Nanobody design against a bacterial plasmid stabilization system protein

Target sequence: MKSIIIHEDAEAELWHAVDFYEDKVPGLGLDFEKSIRIALSSVQEAPKRWPKSKNGARRLLLDRFPFAIFYIEYTDFIWVIAFAHTSRKPFYWKKRIF

Starting nanobody, numbered sequentially like the target: EVQLVESGGGLVQAGGSLRLFCAASGFRIRFTTMAWLRQAPGKRREWVALISFLGSTNYADSVKDRFTISRDNAKNTVSLQMNSLKPEDTAIYFCARLSNPSPALWGQGTQVTVSS

Predicted starting complex, target first:
């Protein structure tokens, strides 16, 4: 299976979201992180399963949290470019790709 | 500012053990793929060990079954336990953050010297 590499700005989004949910309800931040880890394990198993946008990134929408994971599959790894709250503007992460 | 600081290097006899540490600041290693690399005098830098965001580990064939990478999320540190050390393990060891396809951030390194 391909290794997961997380863009530094996506990494920041992830831990900000974890902290936000944990501050709301003890344990909710851990539930969010678990949902992300399960989703990324599914991406590793089937990287082409989720739809690809015209910018080349695929989008996985979480079931229980208002977040989407944006990622690009390369030959040797999977690059996670955003953990995006669904209220954010579409493609706000586009400059991360270049 | 993002920084990586390696420590724990030193002189050890062949067959001995050493534990390296990498302290990260400016980001949480819990959400990051981390690696150890090494560079012997006059040689190219080579990868040694990797621990992924999901917790899986990978090792170079030359160190497999002798070295163990681990992380401590509470201390924000990555470790490399090195057992059964050989003279060819002599190198400067670098901790690296992997966040982009090509570039990696390295620390300044820690020297490991294995005497025969």
């Amino acid at each position: 299976m391909k290794s997961i590499i997380i863009h530094e700005d996506a990494e920041a989004e992830l831990w900000h979201a974890v902290d936000f949910y944990e501050d709301k309800v003890p344990g909710l931040g851990l539930d969010f992180e678990k949902s992300i880890r399960i989703a990324l394990s599914s991406v590793q198993e089937a990287p082409k399963r989720w739809p690809k946008s015209k910018n080349g990134a695929r989008r996985l929408l979480l079931d229980r949290f208002p977040f989407a994971i944006f990622y690009i599959e390369y030959t040797d790894f999977i690059w996670v470019i955003a953990f995006a709250h669904t209220s954010r503007k579409p493609f706000y992460w586009k400059k991360r790709i270049f | 500012e993002v920084q990586l600081v390696e420590s724990g290097g030193g002189l050890v006899q062949a067959g001995g053990s050493l534990r390296l540490f990498c302290a990260a600041s400016g980001f949480r290693i819990r959400f990051t793929t981390m690696a150890w690399l090494r560079q012997a005098p006059g040689k190219r830098r080579e990868w040694v060990a990797l621990i992924s965001f999901l917790g899986s580990t990978n090792y170079a064939d030359s160190v497999k079954d002798r070295f163990t990478i681990s992380r401590d999320n509470a201390k924000n540190t990555v470790s490399l336990q090195m057992n059964s050390l050989k003279p060819e393990d002599t190198a400067i060891y670098f901790c690296a953050r992997l966040s982009n396809p090509s570039p990696a951030l390295w620390g300044q390194g820690t020297q490991v010297t294995v005497s025969s």

All structures and binding outcomes here come from computation, and none has been measured experimentally.

Variant 1. The starting nanobody, our first reference, receives R30S and S99T. In CDR1, Arg30 forms a salt bridge with target Glu33 and a backbone hydrogen bond to target Arg37; in CDR3, Ser99 has a backbone hydrogen bond to target Trp79. Predicted binding is weaker, and the reference stays. No reliable complex emerges, so the lost positive charge is only a possible cause.

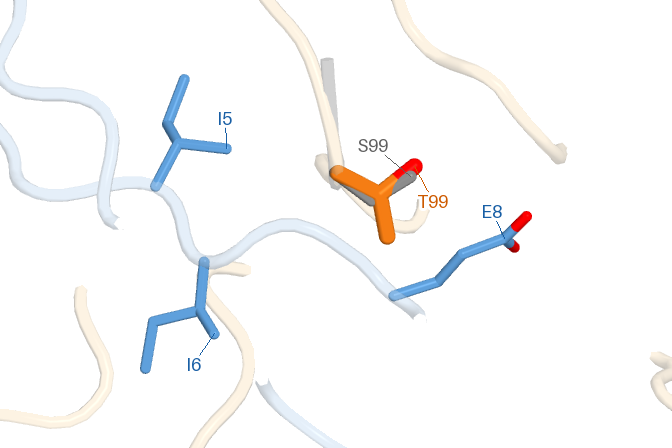
S99T near target Ile5, Ile6 and Glu8, with the old side chain gray, the new one orange and target residues blue. Here and below, any dashes link polar atoms that lie close in one sampled model; the text goes by what most predictions agree on, which may be fewer bonds.

Variant 2. S56E replaces a CDR2 serine that has no lasting contact with the target. Predicted affinity increases greatly, and this becomes the reference. Glu56 hydrogen-bonds to target Gln44, suggesting that the longer side chain reaches a partner too distant for serine.

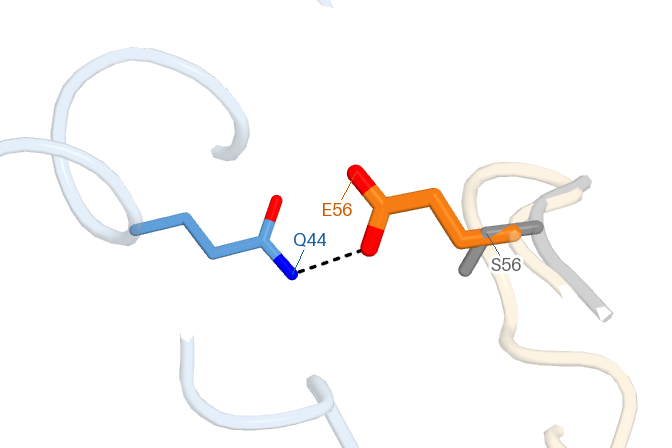
S56E beside target Gln44.

Variant 3. R97Q and S99D both alter CDR3. Arg97 pairs with target Glu8 and Glu11, while Ser99 makes backbone hydrogen bonds with target His7 and Trp79. The predicted loss is large, and both changes are dropped. The binding geometry is uncertain, but removing a positive charge and adding a negative one plausibly suits this acidic patch poorly.

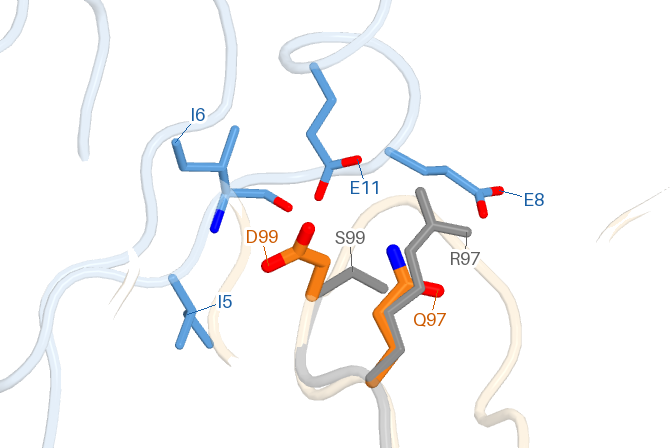
R97Q and S99D overlaid on the reference pose, with target Ile5, Ile6, Glu8 and Glu11.

Variant 4. F31I in CDR1 accompanies L98F in CDR3. Phe31 lies against target Leu14, Trp15, Val18 and Glu33; Leu98 only grazes target Ile5 and Ile6. This variant is predicted to bind much more weakly and is set aside. Ile31 contacts target Ile6, Leu14 and Trp15 but misses Val18 and Glu33, and Phe98 meets target Ile5. Isoleucine may fill the space between the helices less well, though either change could be responsible.

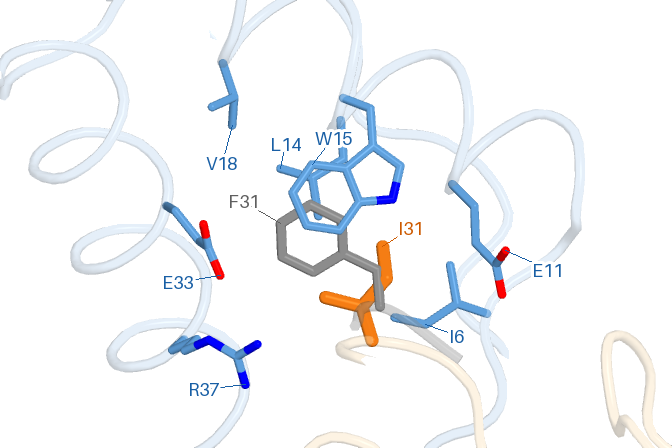
F31I among target Ile6, Leu14, Trp15, Val18 and Glu33.

Variant 5. F53V in CDR2 is paired with S99T. Phe53 touches target Ile4, Ile6, Leu14, Arg37 and Leu40, and Ser99 has its backbone bonds to target His7 and Trp79. Predicted affinity increases, so both changes enter the reference. Val53 retains packing with target Ile4 and Ile6 and a backbone bond to Arg37. Thr99 keeps serine's bonds and adds packing against target His7 and Glu8. Its extra methyl group may help, or valine may fit more comfortably; the pair cannot tell us which.

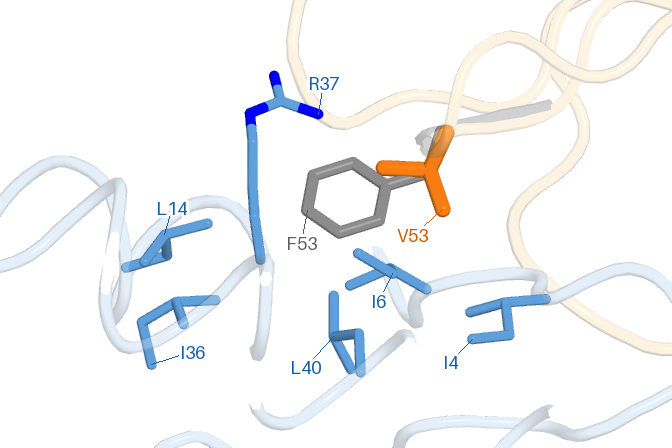
F53V with target Ile4, Ile6, Leu14, Arg37 and Leu40.

Variant 6. Next come L54D and P101F. Leu54 in CDR2 rests on target Leu40 and Ser41, and Pro101 in CDR3 sits against target Tyr74, Phe77 and Trp79. The pair is computed to be highly unfavorable and is discarded. With no dependable pose, we can only infer that a charge suits the leucine contact poorly, or that phenylalanine crowds the aromatic cluster.

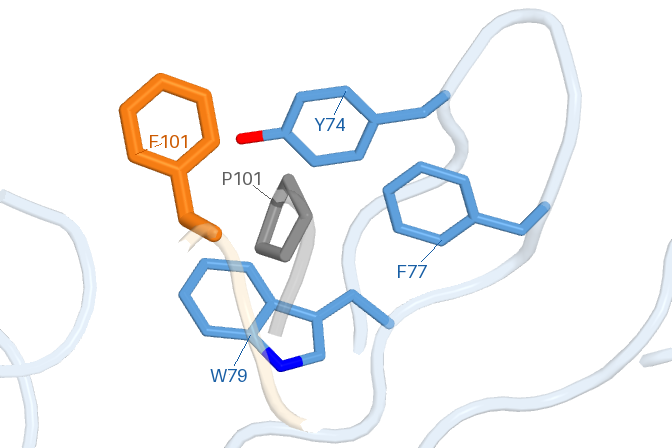
P101F placed on the reference pose beside target Tyr74, Phe77 and Trp79.

Variant 7. F31L and T33P both lie in CDR1. Phe31 now contacts target Ile6, Leu14, Trp15, Glu33, Ile36 and Arg37. Thr33 hydrogen-bonds to the backbone of target Ile4 and leans on Ile5. Predicted binding is far weaker, leaving the reference unchanged. The complex cannot be placed with confidence. Leucine lacks the broad ring and proline lacks the hydroxyl, and either absence could matter.

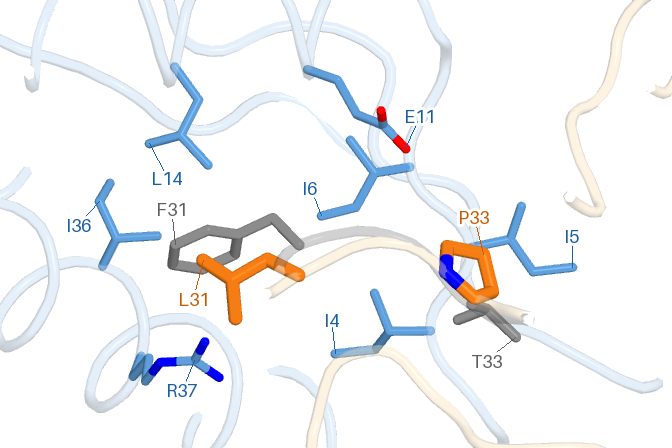
F31L and T33P superimposed on the reference pose, near target Ile4, Ile5, Ile6, Leu14 and Ile36.

Variant 8. R30S is combined with N58E in CDR2. Arg30 pairs with target Glu33, covers Trp15 and has a backbone bond to Arg37, whose like charge is close by. Asn58 just brushes target Ser3. Predicted affinity decreases sharply, and neither change is kept. Ser30 preserves only the backbone bond, Glu58 finds no stable partner, and binder Thr33 loses its bond to target Ile4. Arginine's contacts may outweigh the nearby repulsion.

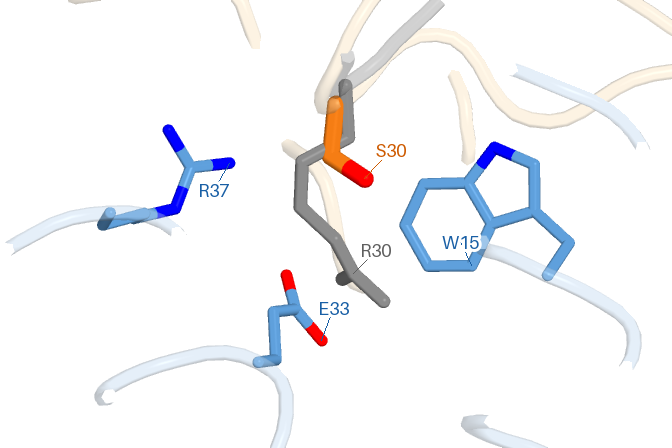
R30S with target Trp15, Glu33 and Arg37.

Variant 9. The changes are R28Q and L54I. Arg28 in CDR1 lies on target Trp15 and forms a salt bridge with Asp19, while Leu54 contacts target Leu40 and Ser41. A large predicted loss follows, so the reference holds. Ile54 keeps leucine's partners and Gln28 still meets target Trp15. The missing salt bridge is the likelier cause, although isoleucine's different branching could contribute.

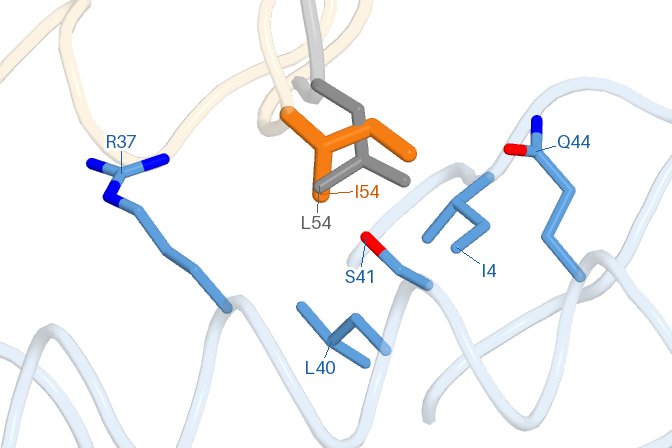
L54I near target Ile4, Arg37, Leu40, Ser41 and Gln44.

Variant 10. V53R replaces the valine that nestles against target Ile4 and Ile6 and makes a backbone bond to Arg37. The variant is predicted to bind far more weakly and is dropped. Its pose is unresolved, but a site that accommodates phenylalanine and valine probably disfavors a charged group, especially near target Arg37.

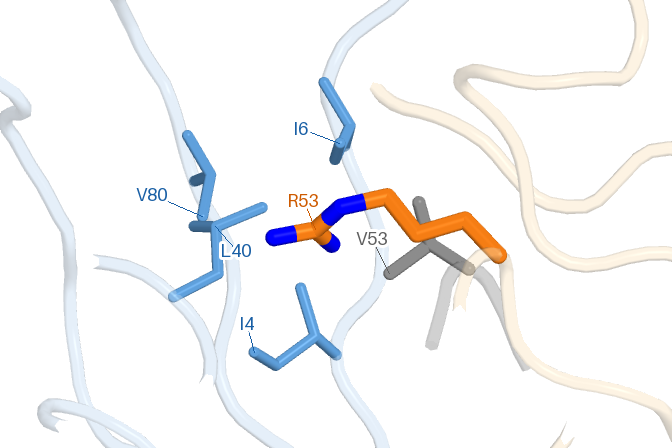
V53R overlaid on the reference pose, among target Ile4, Ile6, Leu40 and Val80.

Variant 11. F31I is tried with P101F. Phe31 spans target Ile6 and the helical surface around Leu14 and Ile36, while Pro101 meets target Tyr74, Phe77 and Trp79. Predicted affinity decreases steeply, and the reference remains. No trustworthy arrangement is found. Each change has also appeared in another unfavorable pair, which casts suspicion on both without isolating either.

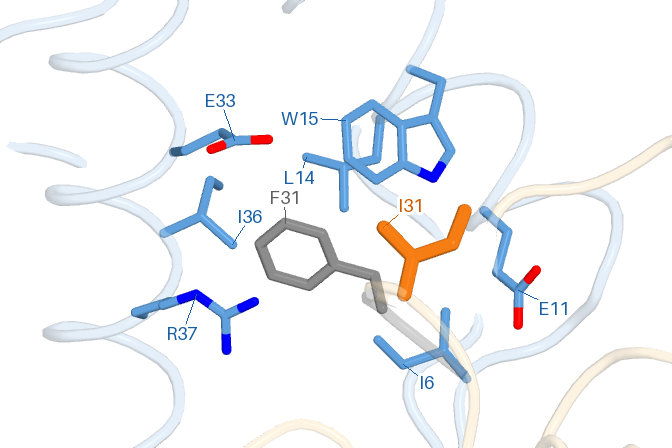
F31I laid onto the reference pose, with target Ile6, Leu14, Trp15, Ile36 and Arg37.

Variant 12. E56R reverses the charge of the residue that hydrogen-bonds to target Gln44. Predicted binding is weaker, so glutamate stays. Arg56 rests against target Met1 instead. Length alone seems insufficient here, and a hydrogen-bond acceptor or negative charge may be what helps.

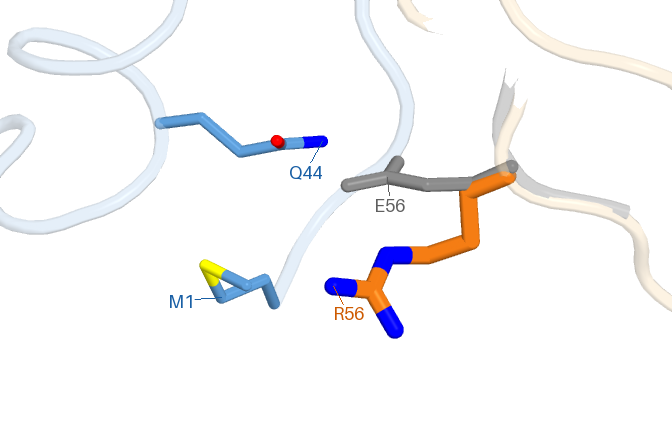
E56R with target Met1 and Gln44.

Variant 13. R30P comes with T99S. Arg30 engages target Trp15, Glu33 and Arg37; Thr99 lies against target His7 and Glu8, with backbone bonds to His7 and Trp79. The combination is computed to be strongly unfavorable and is not retained. Pro30 keeps only the target Trp15 contact, and Ser99 scarcely reaches target Glu8. Binder Thr32 and Thr33 also lose their hydrogen bonds to target Glu11 and Ile4, suggesting a wider disturbance of CDR1.

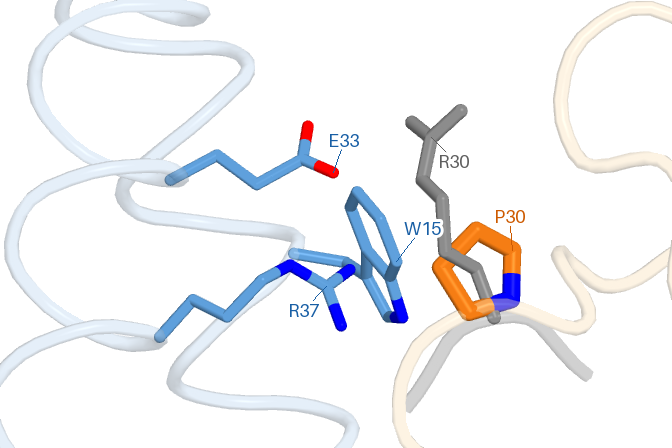
R30P beside target Trp15, Glu33 and Arg37.

Variant 14. S52G in CDR2 joins L98I. Ser52 makes only glancing contact with target Ser3, and Leu98 lies on target Ile5. The result is a predicted gain, and both changes are carried forward. Gly52 has no persistent contact, and Ile98 still meets target Ile5. Binder Arg30 adds packing with target Glu33 but loses its backbone bond to Arg37. These contacts do not clearly explain the gain.

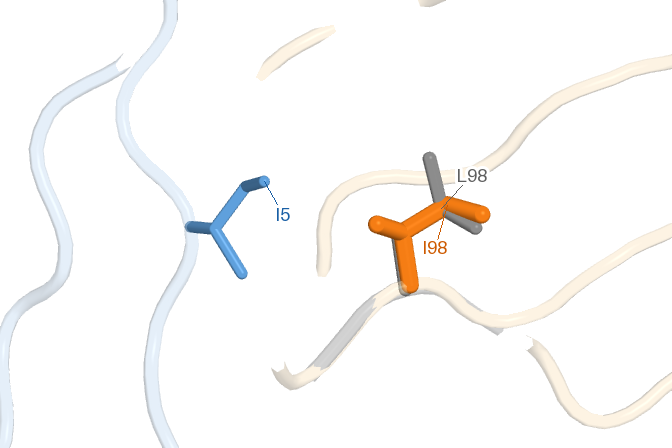
L98I against target Ile5.

Variant 15. R97G removes the CDR3 side chain that forms a salt bridge with target Glu11. Predicted affinity decreases greatly, so arginine is kept. Gly97 makes no lasting contact, and binder Thr99 and Asn100 both lose their hold on target Trp79. This single change shows that Arg97 matters to the prediction, probably through its charge and perhaps by steadying the loop.

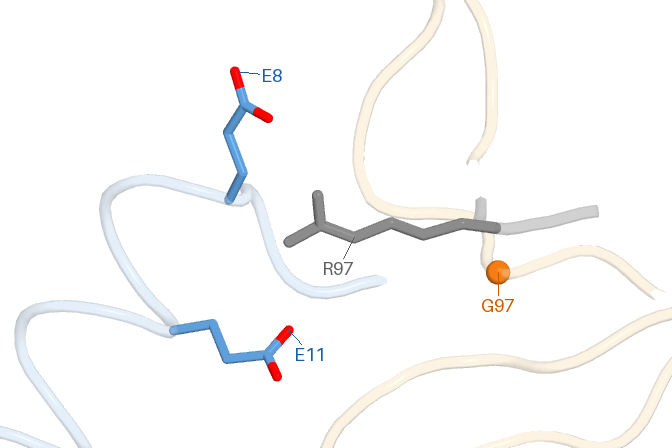
R97G near target Glu8 and Glu11.

Variant 16. R28V is combined with E56Y. Arg28 contacts target Trp15 and pairs with Asp19, while Glu56 bonds to target Gln44. This variant is predicted to bind more weakly and is left behind. Val28 keeps the tryptophan contact without the salt bridge, and Tyr56 merely skims target Met1. Losing either polar interaction could account for the result.

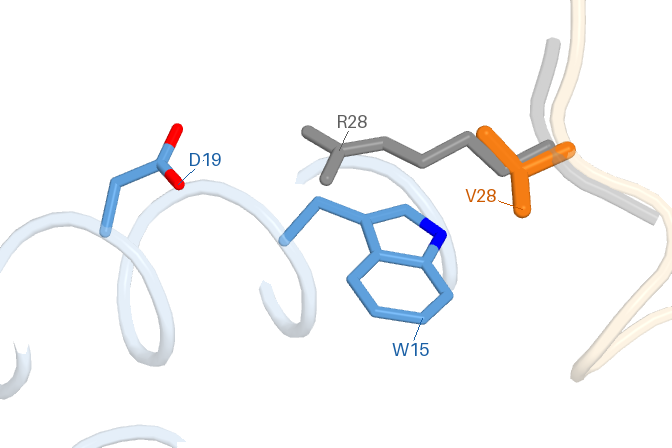
R28V with target Trp15 and Asp19.

Variant 17. N100G and P103R alter CDR3. Asn100 rests on target Trp79, whereas Pro103 has no consistent target contact. Predicted binding is stronger, and this becomes the reference. Arg103 forms a salt bridge with target Glu8 and lies against His7 and Trp79. Gly100 has only faint contacts, and binder Glu56 loses its bond to target Gln44. Arginine's new interactions plausibly drive the gain, though glycine may help the loop accommodate them.

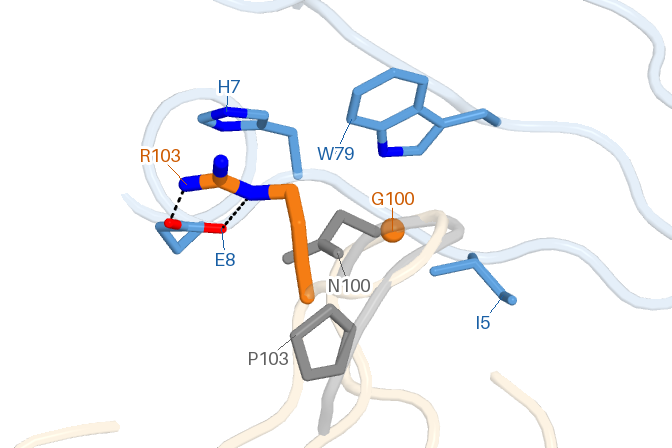
N100G and P103R with target Ile5, His7, Glu8 and Trp79.

Variant 18. T32K in CDR1 is paired with E56S. Thr32 touches and hydrogen-bonds to target Glu11; Glu56 now only grazes target Ser3, Ile4 and Gln44. There is a large predicted loss, and both changes are rejected. Lys32 forms a salt bridge with target Glu11, but binder Arg97 loses its own, and binder Arg28 loses its bridge to target Asp19. Lysine may compete with Arg97, although Ser56, which barely reaches target Gln44, was already less favorable than glutamate in variant 2.

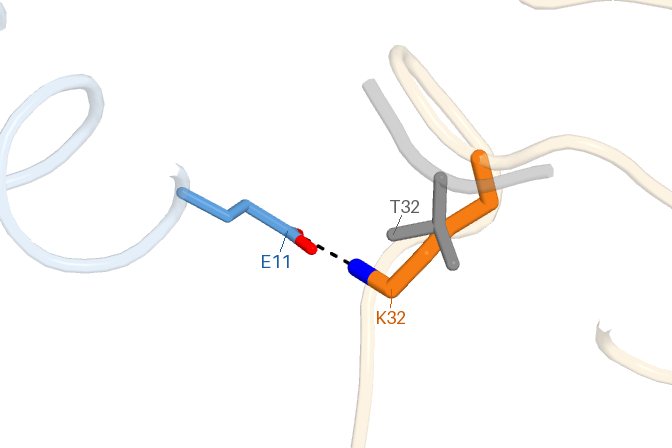
T32K beside target Glu11.

The best design overall is variant 17, carrying S52G, F53V, S56E, L98I, S99T, N100G and P103R. Its interface is modelled with confidence, and it is predicted to bind much more tightly than the starting nanobody.

Final sequence: EVQLVESGGGLVQAGGSLRLFCAASGFRIRFTTMAWLRQAPGKRREWVALIGVLGETNYADSVKDRFTISRDNAKNTVSLQMNSLKPEDTAIYFCARITGPSRALWGQGTQVTVSS

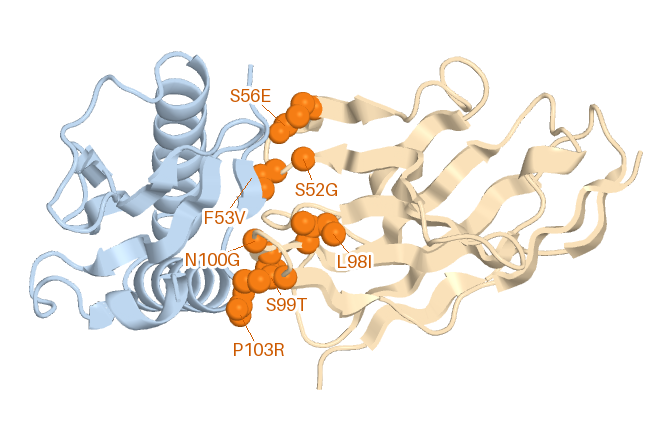
The final complex, with the target pale blue, the binder pale orange and side chains that differ from the start as orange spheres.

For this target, the predictions favor arginines facing the acidic residues of its helices: binder Arg28 at target Asp19, Arg30 at Glu33, Arg97 at Glu11 and Arg103 at Glu8. Only Arg97 is tested alone, so its evidence is firmest.

They also favor well-fitted nonpolar contacts: an aromatic ring at binder position 31 near target Leu14 and Trp15, valine at 53 against target Ile4 and Ile6, leucine at 54 on target Leu40, isoleucine at 98 on target Ile5, and proline at 101 against target Tyr74, Phe77 and Trp79. Binder threonines 32, 33 and 99 supply compact hydrogen-bonding groups for target Glu11, the Ile4 backbone and Glu8, respectively. Glutamate is preferred at binder position 56, although its bond to target Gln44 does not persist. Most of these preferences rest on paired changes and remain tentative.

The predictions argue against removing the interface arginines or placing arginine at binder position 53 or 56. Less firmly, they discourage replacing the ring at 31 with an aliphatic group, enlarging 101, putting aspartate at 54 or 99, or adding a positive charge that competes for an already paired target glutamate.